# Minibinder swaps against a UPF0302 domain-containing protein

The target was a UPF0302 domain-containing protein from Aerococcaceae.

Target sequence: MASNENKRQFIEWIMKNFKHVHPTVNFLMKYLASHPELLDRIEFSDASKYAPNGLFISYQENPMNPFVYYKGPHKYTDSNQAFHDIRLNQLRDDITYYIELDIPNYYQEVFSFDIYKNNPYIPAEDHQLDQLDHYLSQLSSQTKLKDLEQQFDQAIERSSFEEAEVLLKQIHAIRGELS

Starting binder: GMTQSDIANATIESLERYARTIPDPRLAGAVRRLVEIARRNGGVLPRDAPRVLVVVVRVDERDRAARRAAQ

Computed backbone of the complex, before any changes:
Amino acid sequence: MASNENKRQFIEWIMKNFKHVHPTVNFLMKYLASHPELLDRIEFSDASKYAPNGLFISYQENPMNPFVYYKGPHKYTDSNQAFHDIRLNQLRDDITYYIELDIPNYYQEVFSFDIYKNNPYIPAEDHQLDQLDHYLSQLSSQTKLKDLEQQFDQAIERSSFEEAEVLLKQIHAIRGELS
Amino acid sequence: GMTQSDIANATIESLERYARTIPDPRLAGAVRRLVEIARRNGGVLPRDAPRVLVVVVRVDERDRAARRAAQ
């Protein structure tokens, strides 16, 4: 029974802590929070591009795509058009919007509010695992780079310049792989 | 598997236990790689660890459901 109240509380938390570069997105969030019929039809999830009605909303400072509405095979980046379409269909009971937010600690937050729902439209194919392998490799390299940079700083502090030269070569190699 | 609460409160120890239960070696390997990353990161899981675990748990649960349906 917590679903809609928890969704409203999460949306209020978003509006308190973040401002979107498109004013219409901020209004859309407020509109969702104030309309129980729409709260019933939104789910916070991932991989929104696979849903028949998906929303990707980025609160990063300079995102490549600040807002994307996926409607079937169509992709709309104009938040005004998307909000208009959502309002036109708000009485339909056969539409569910799968919302993916690009914010810090997204999964921790939606789990904490108990509102996360698996996106049932994600393909069952093995490419999820390929994408995961790629992401894990990047994360591993980024973690190793941070560790090497800390070791380099420590070597410089100790005046261990021979060690620092070895570390610098390793750092440059990983930076080349990540670029 | 792991519930959403288990994912949110995951530790190296809980992930190692989970990995041992996963029949698919690719999925188990993904969890073990996440543990390795955490160990290199001072024993602290990356903030995005739940992103990895959501995918692993989703695939693991689909695999288990498919095996049950085939029986």

All structures and effects on binding described here were predicted by computer, and none was measured at the bench.

## Helices 2 and 3 and the N-terminal loop

Round 1 swapped binder arginine 33 to lysine and valine 54 to leucine, and was expected to hurt binding. On helix 2, Arg33 had formed a salt bridge with target Asp133 and a hydrogen bond with Ser137, while lysine kept only the contact with Leu136. On helix 3, Leu54 met the same target aromatics as valine: Tyr107, Phe111 and Tyr116. Either swap could have been responsible, and the start remained the working design.

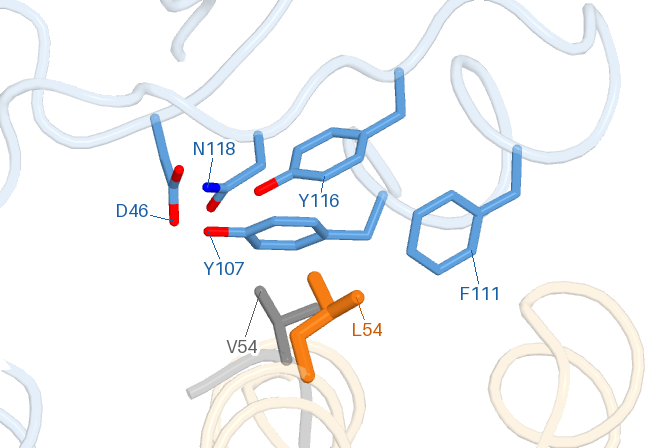
Valine 54 to leucine near target Tyr107, Phe111 and Tyr116, with the old side chain gray, the new one orange and target residues blue. Only one of the repeated predictions is pictured each time, with dashes for its possible hydrogen bonds; a bond that most other predictions lack is treated as absent in the text.

In round 2, alanine 8 to phenylalanine and valine 52 to leucine were expected to hurt badly. Ala8, in the N-terminal loop, had grazed target Phe111, and Val52 had nestled against target Leu132, Tyr135 and Leu136. The variant could not be placed reliably, perhaps because one of the larger side chains lacked room, and it was dropped.

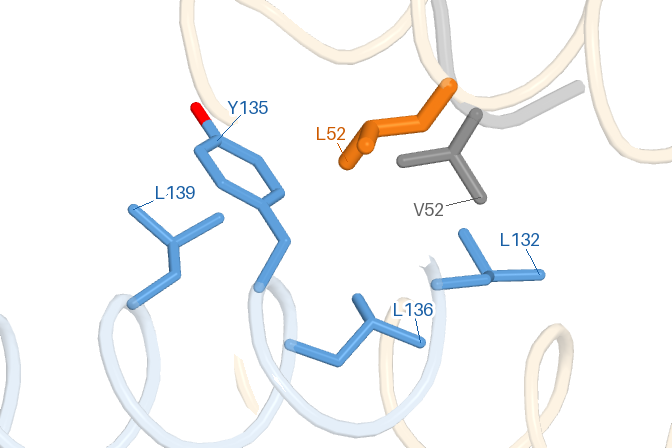
Valine 52 to leucine beside target Leu132, Tyr135, Leu136 and Leu139.

Round 3 changed glutamine 4 to phenylalanine and valine 59 to arginine, which together were expected to help. Gln4 had touched target Phe111 and Tyr116 and hydrogen-bonded to the latter's backbone; Phe4 instead lay against Tyr116 and Asn118. Arg59 reached target Leu129, which valine had only brushed. Either the ring or the longer chain may have covered the surface better. This became the working design.

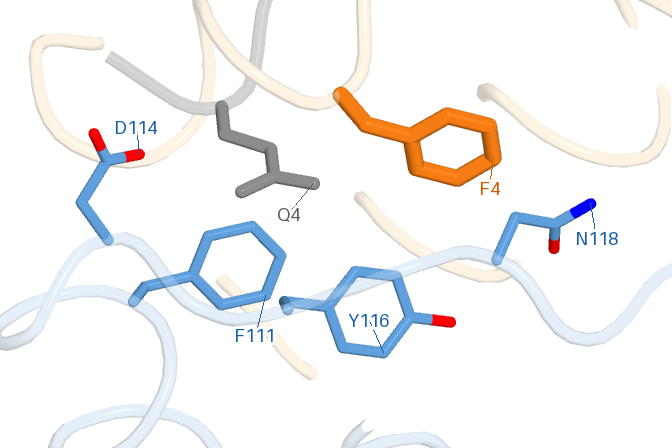
Glutamine 4 to phenylalanine near target Phe111, Tyr116 and Asn118.

Arginine 33 to glutamine with valine 54 to tyrosine, in round 4, was expected to hurt severely. No trustworthy binding arrangement emerged, so the pair was discarded. Glutamine removed the charge facing target Asp133, and tyrosine may have been too bulky for valine's place among the target's aromatic rings.

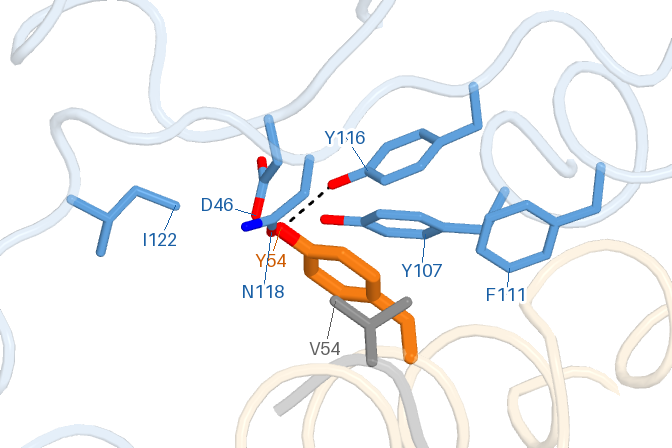
Valine 54 to tyrosine among target Tyr107, Phe111 and Tyr116.

## The target's loop and helical face

Round 5 tried phenylalanine 4 to tyrosine and arginine 62 to tryptophan, and was expected to hurt. Tyr4 kept the ring's contacts and added a hydrogen bond to target Asn118. Arg62, on helix 3, had hydrogen-bonded to the backbone of target Ile122 and Pro123, whereas tryptophan merely leaned on Ala124. Losing those backbone bonds seemed the likelier cost. Neither swap was kept.

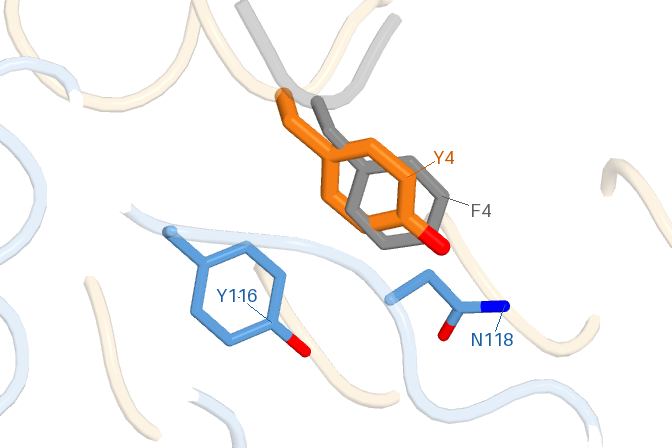
Phenylalanine 4 to tyrosine beside target Tyr116 and Asn118.

A large loss was expected from round 6, arginine 26 to threonine and proline 46 to valine. Arg26, on helix 2, had rested on target Leu129 and paired with acidic Asp130 and Asp133. Pro46 had touched target Leu139 from the loop between helices 2 and 3. The variant's position was too uncertain to tell whether lost charge or a looser loop mattered, and it was set aside.

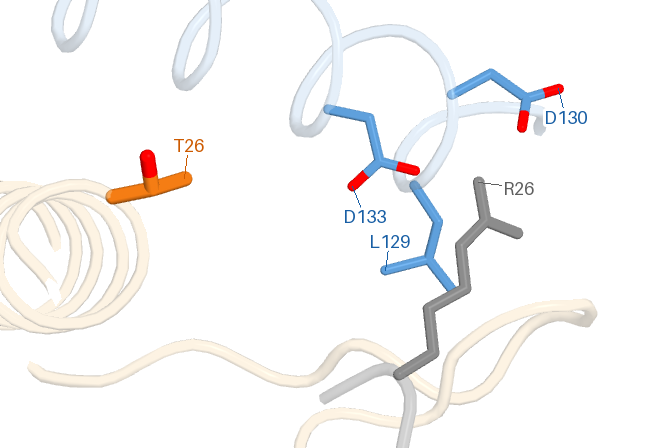
Arginine 26 to threonine near target Leu129, Asp130 and Asp133, with the variant laid onto the earlier design's pose.

Round 7, phenylalanine 4 to leucine and arginine 51 to serine, was expected to hurt and was not adopted. Leu4 still met target Tyr116 and Asn118. Arg51 had stretched across target Tyr107 and Tyr135, but short serine reached only Tyr107. Binder Arg58 also lost a hydrogen bond to target Asn118. Smaller side chains probably covered the aromatic surface less well.

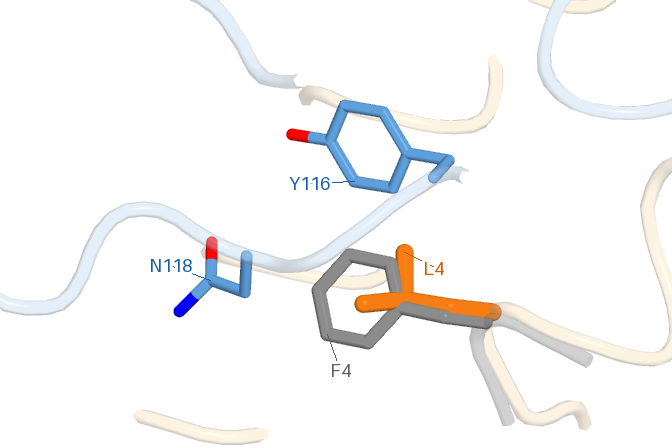
Phenylalanine 4 to leucine beside target Tyr116 and Asn118.

In round 8, arginine 33 to glutamine and valine 52 to alanine were expected to make little difference, so the working design stood. Gln33 kept target Leu136 but lost the bonds to Asp133 and Ser137, and Ala52 only skimmed target Leu132 and Leu136. Unless the swaps offset each other, those polar bonds were dispensable. That pointed to position 54 as the likelier problem in rounds 1 and 4.

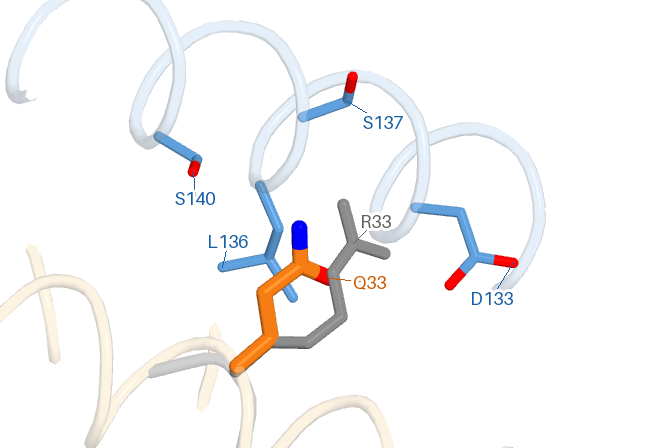
Arginine 33 to glutamine near target Asp133, Leu136 and Ser137.

## Helix 3

Round 9 swapped arginine 58 to leucine and arginine 59 to alanine, and was expected to hurt greatly. Arg58 had made a salt bridge with target Asp46, hydrogen-bonded to Tyr116, Asn118 and Gln128, and rested on Ile122. Leucine, which has no polar side-chain groups, only touched Asn118. Ala59 met target Glu125 instead of Leu129. The lost Arg58 network was the most plausible cause, and both arginines stayed.

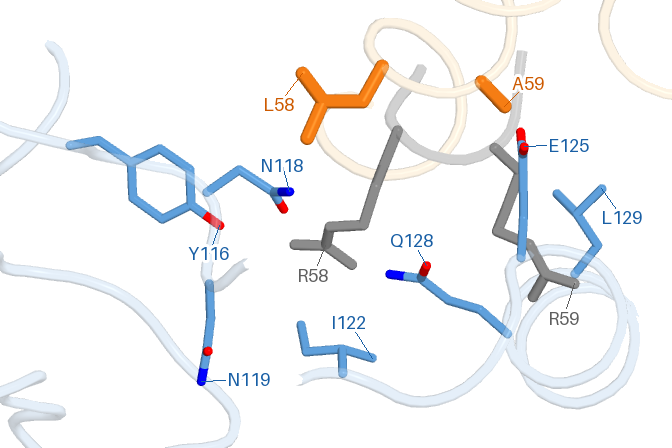
Arginine 58 to leucine and arginine 59 to alanine near target Tyr116, Asn118, Ile122, Glu125, Gln128 and Leu129.

Proline 50 to lysine and valine 55 to alanine, in round 10, were expected to hurt heavily and were rejected. Pro50 had sat against target Tyr107 and Phe111, and Val55 against target Leu132. The variant found no dependable placement. Adding charge at one hydrophobic contact while shrinking another may have undermined the helix's footing.

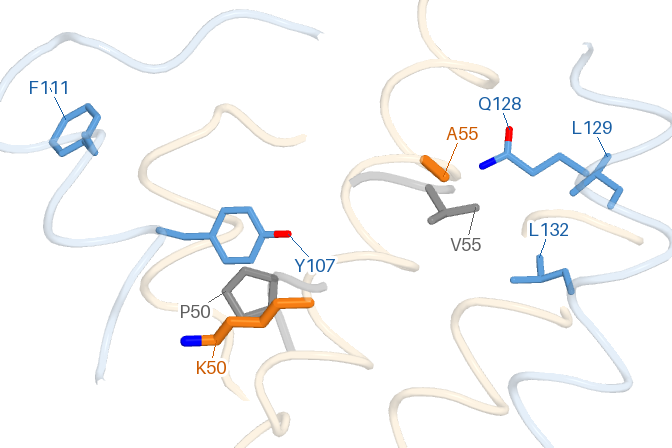
Proline 50 to lysine and valine 55 to alanine near target Tyr107, Phe111 and Leu132.

Round 11 changed valine 55 to isoleucine and arginine 59 to lysine, and was expected to help. Ile55 retained target Leu132 and also reached Gln128 and Tyr135, while Lys59 gave up Leu129 and held no consistent contact. Binder Ala30 and Val56 closed onto target Leu132, although Arg26 lost its salt bridge to target Asp130. Fuller packing around Leu132 probably explained the gain, but isoleucine was never tested alone. Both swaps entered the working design.

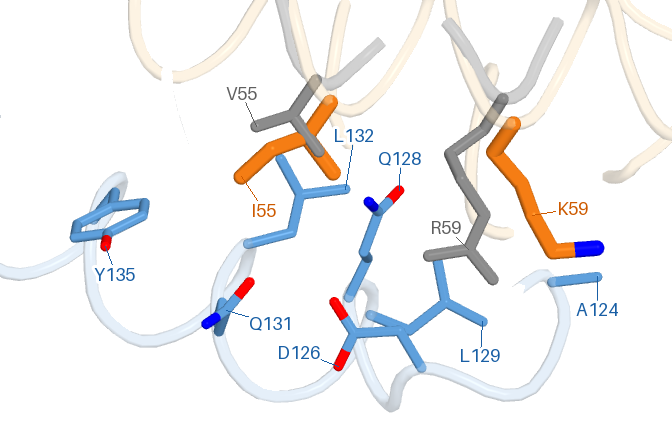
Valine 55 to isoleucine and arginine 59 to lysine near target Gln128, Leu129, Leu132 and Tyr135.

## The connecting loop and the edges of the interface

In round 12, asparagine 41 to aspartate and proline 46 to arginine were expected to hurt. Asp41, on helix 2, only grazed target Thr143, where asparagine had made firmer contact. Arg46 still touched target Leu139, but binder Arg51 and Ile55 lost target Tyr135, and Ala30 lost Leu132. Removing the rigid proline may have shifted the helices. The pair was left out.

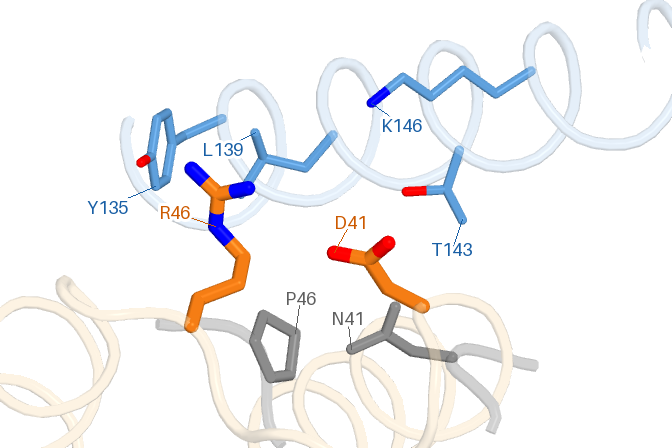
Proline 46 to arginine and asparagine 41 to aspartate near target Tyr135, Leu139 and Thr143.

Round 13 paired proline 46 to arginine with lysine 59 to arginine; it too was expected to hurt and was dropped. Arg46 again met target Leu139, and Arg59 regained target Leu129. However, binder Ala30 and Val56 left target Leu132, and Ile55 left Tyr135. The resemblance to round 12 implicated the shared proline swap without isolating it.

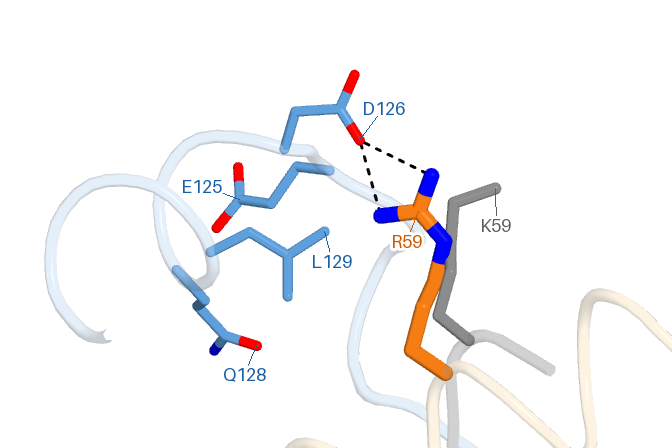
Lysine 59 to arginine near target Glu125, Asp126, Gln128 and Leu129.

No real change was expected from round 14, proline 23 to alanine and alanine 70 to arginine. Neither loop position 23 nor position 70, at the end of helix 3, held a steady target contact before or after, which probably explained the indifference. The working design stayed as it was.

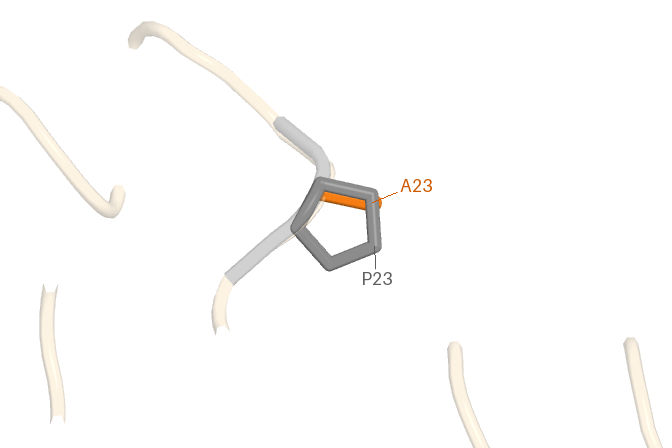
Proline 23 to alanine, with no target residue close enough to draw.

Round 15, isoleucine 7 to tyrosine and arginine 47 to leucine, was expected to hurt and was not kept. Both loop positions retained their target partners, Phe111 and Gln108 respectively, though binder Ala8 slipped off Phe111. The contacts offered little explanation.

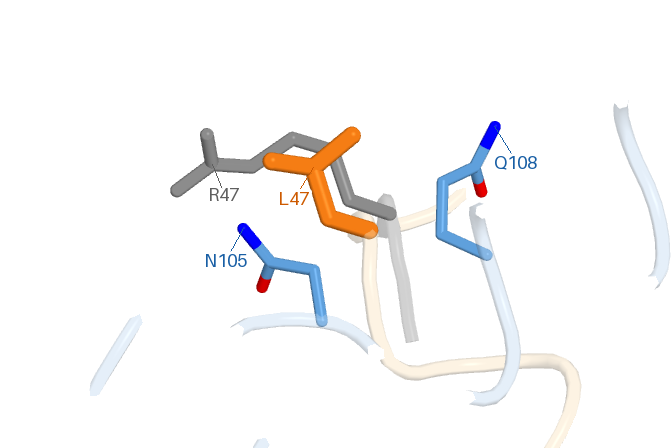
Arginine 47 to leucine near target Asn105 and Gln108.

Isoleucine 37 to valine and aspartate 48 to tyrosine, in round 16, were expected to hurt. Ile37 had pressed on target Leu139 and Ser140, whereas the shorter valine only brushed Leu139 and Thr143. Tyr48 made fuller contact with Leu139 than aspartate had, but binder Arg33 lost its salt bridge to target Asp133. Thinner packing along helix 2 may have outweighed the ring's contribution. Neither swap was retained.

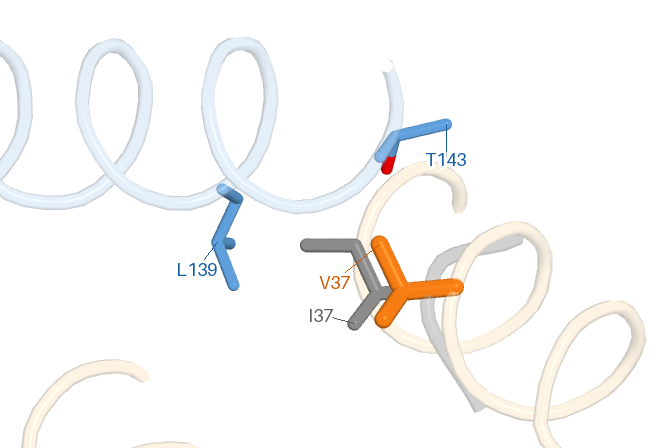
Isoleucine 37 to valine beside target Leu139 and Thr143, with the old binder laid onto the new pose.

## What the target favors

The best design came from round 11, carrying glutamine 4 to phenylalanine, valine 55 to isoleucine and valine 59 to lysine. Its interface was modelled with confidence, and it was predicted to bind better than the start.

Final binder: GMTFSDIANATIESLERYARTIPDPRLAGAVRRLVEIARRNGGVLPRDAPRVLVIVVRKDERDRAARRAAQ

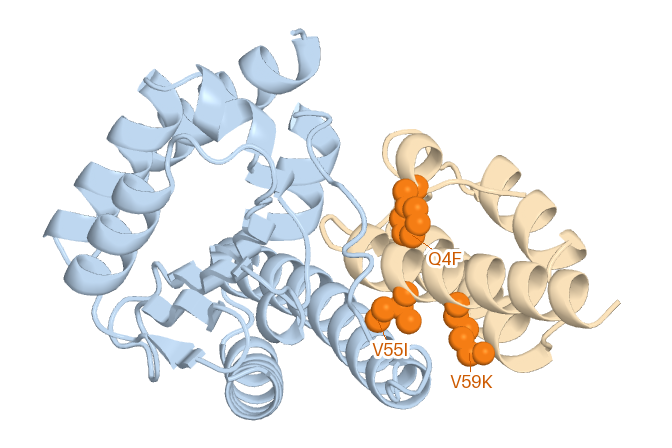
The whole final complex, with the target pale blue, the binder pale orange and side chains that differ from the start as orange spheres.

Because swaps came in pairs, single-position preferences remained inferences. The predictions favored hydrophobic cover of target Leu132, Tyr135, Leu136 and Leu139, supplied by binder Ile55, Ile37, Pro46 and a small residue at 52. Against target Tyr107, Phe111 and Tyr116, they favored compact Pro50 and Val54, the long chain of Arg51, and a phenylalanine ring at 4.

At the target's loops, the predictions favored arginine at binder 58, bridging Asp46, Tyr116 and Asn118, and at 62, bonding to the backbone of Ile122 and Pro123. Binder Arg26 appeared worth keeping, while the charge at 33 seemed optional and positions 23 and 70 tolerated change. They argued against adding bulk at binder 8, 52 or 54, trimming 37, 51 or 55, replacing Pro46 or Pro50, and trading Arg58 or Arg62 for a hydrophobic side chain.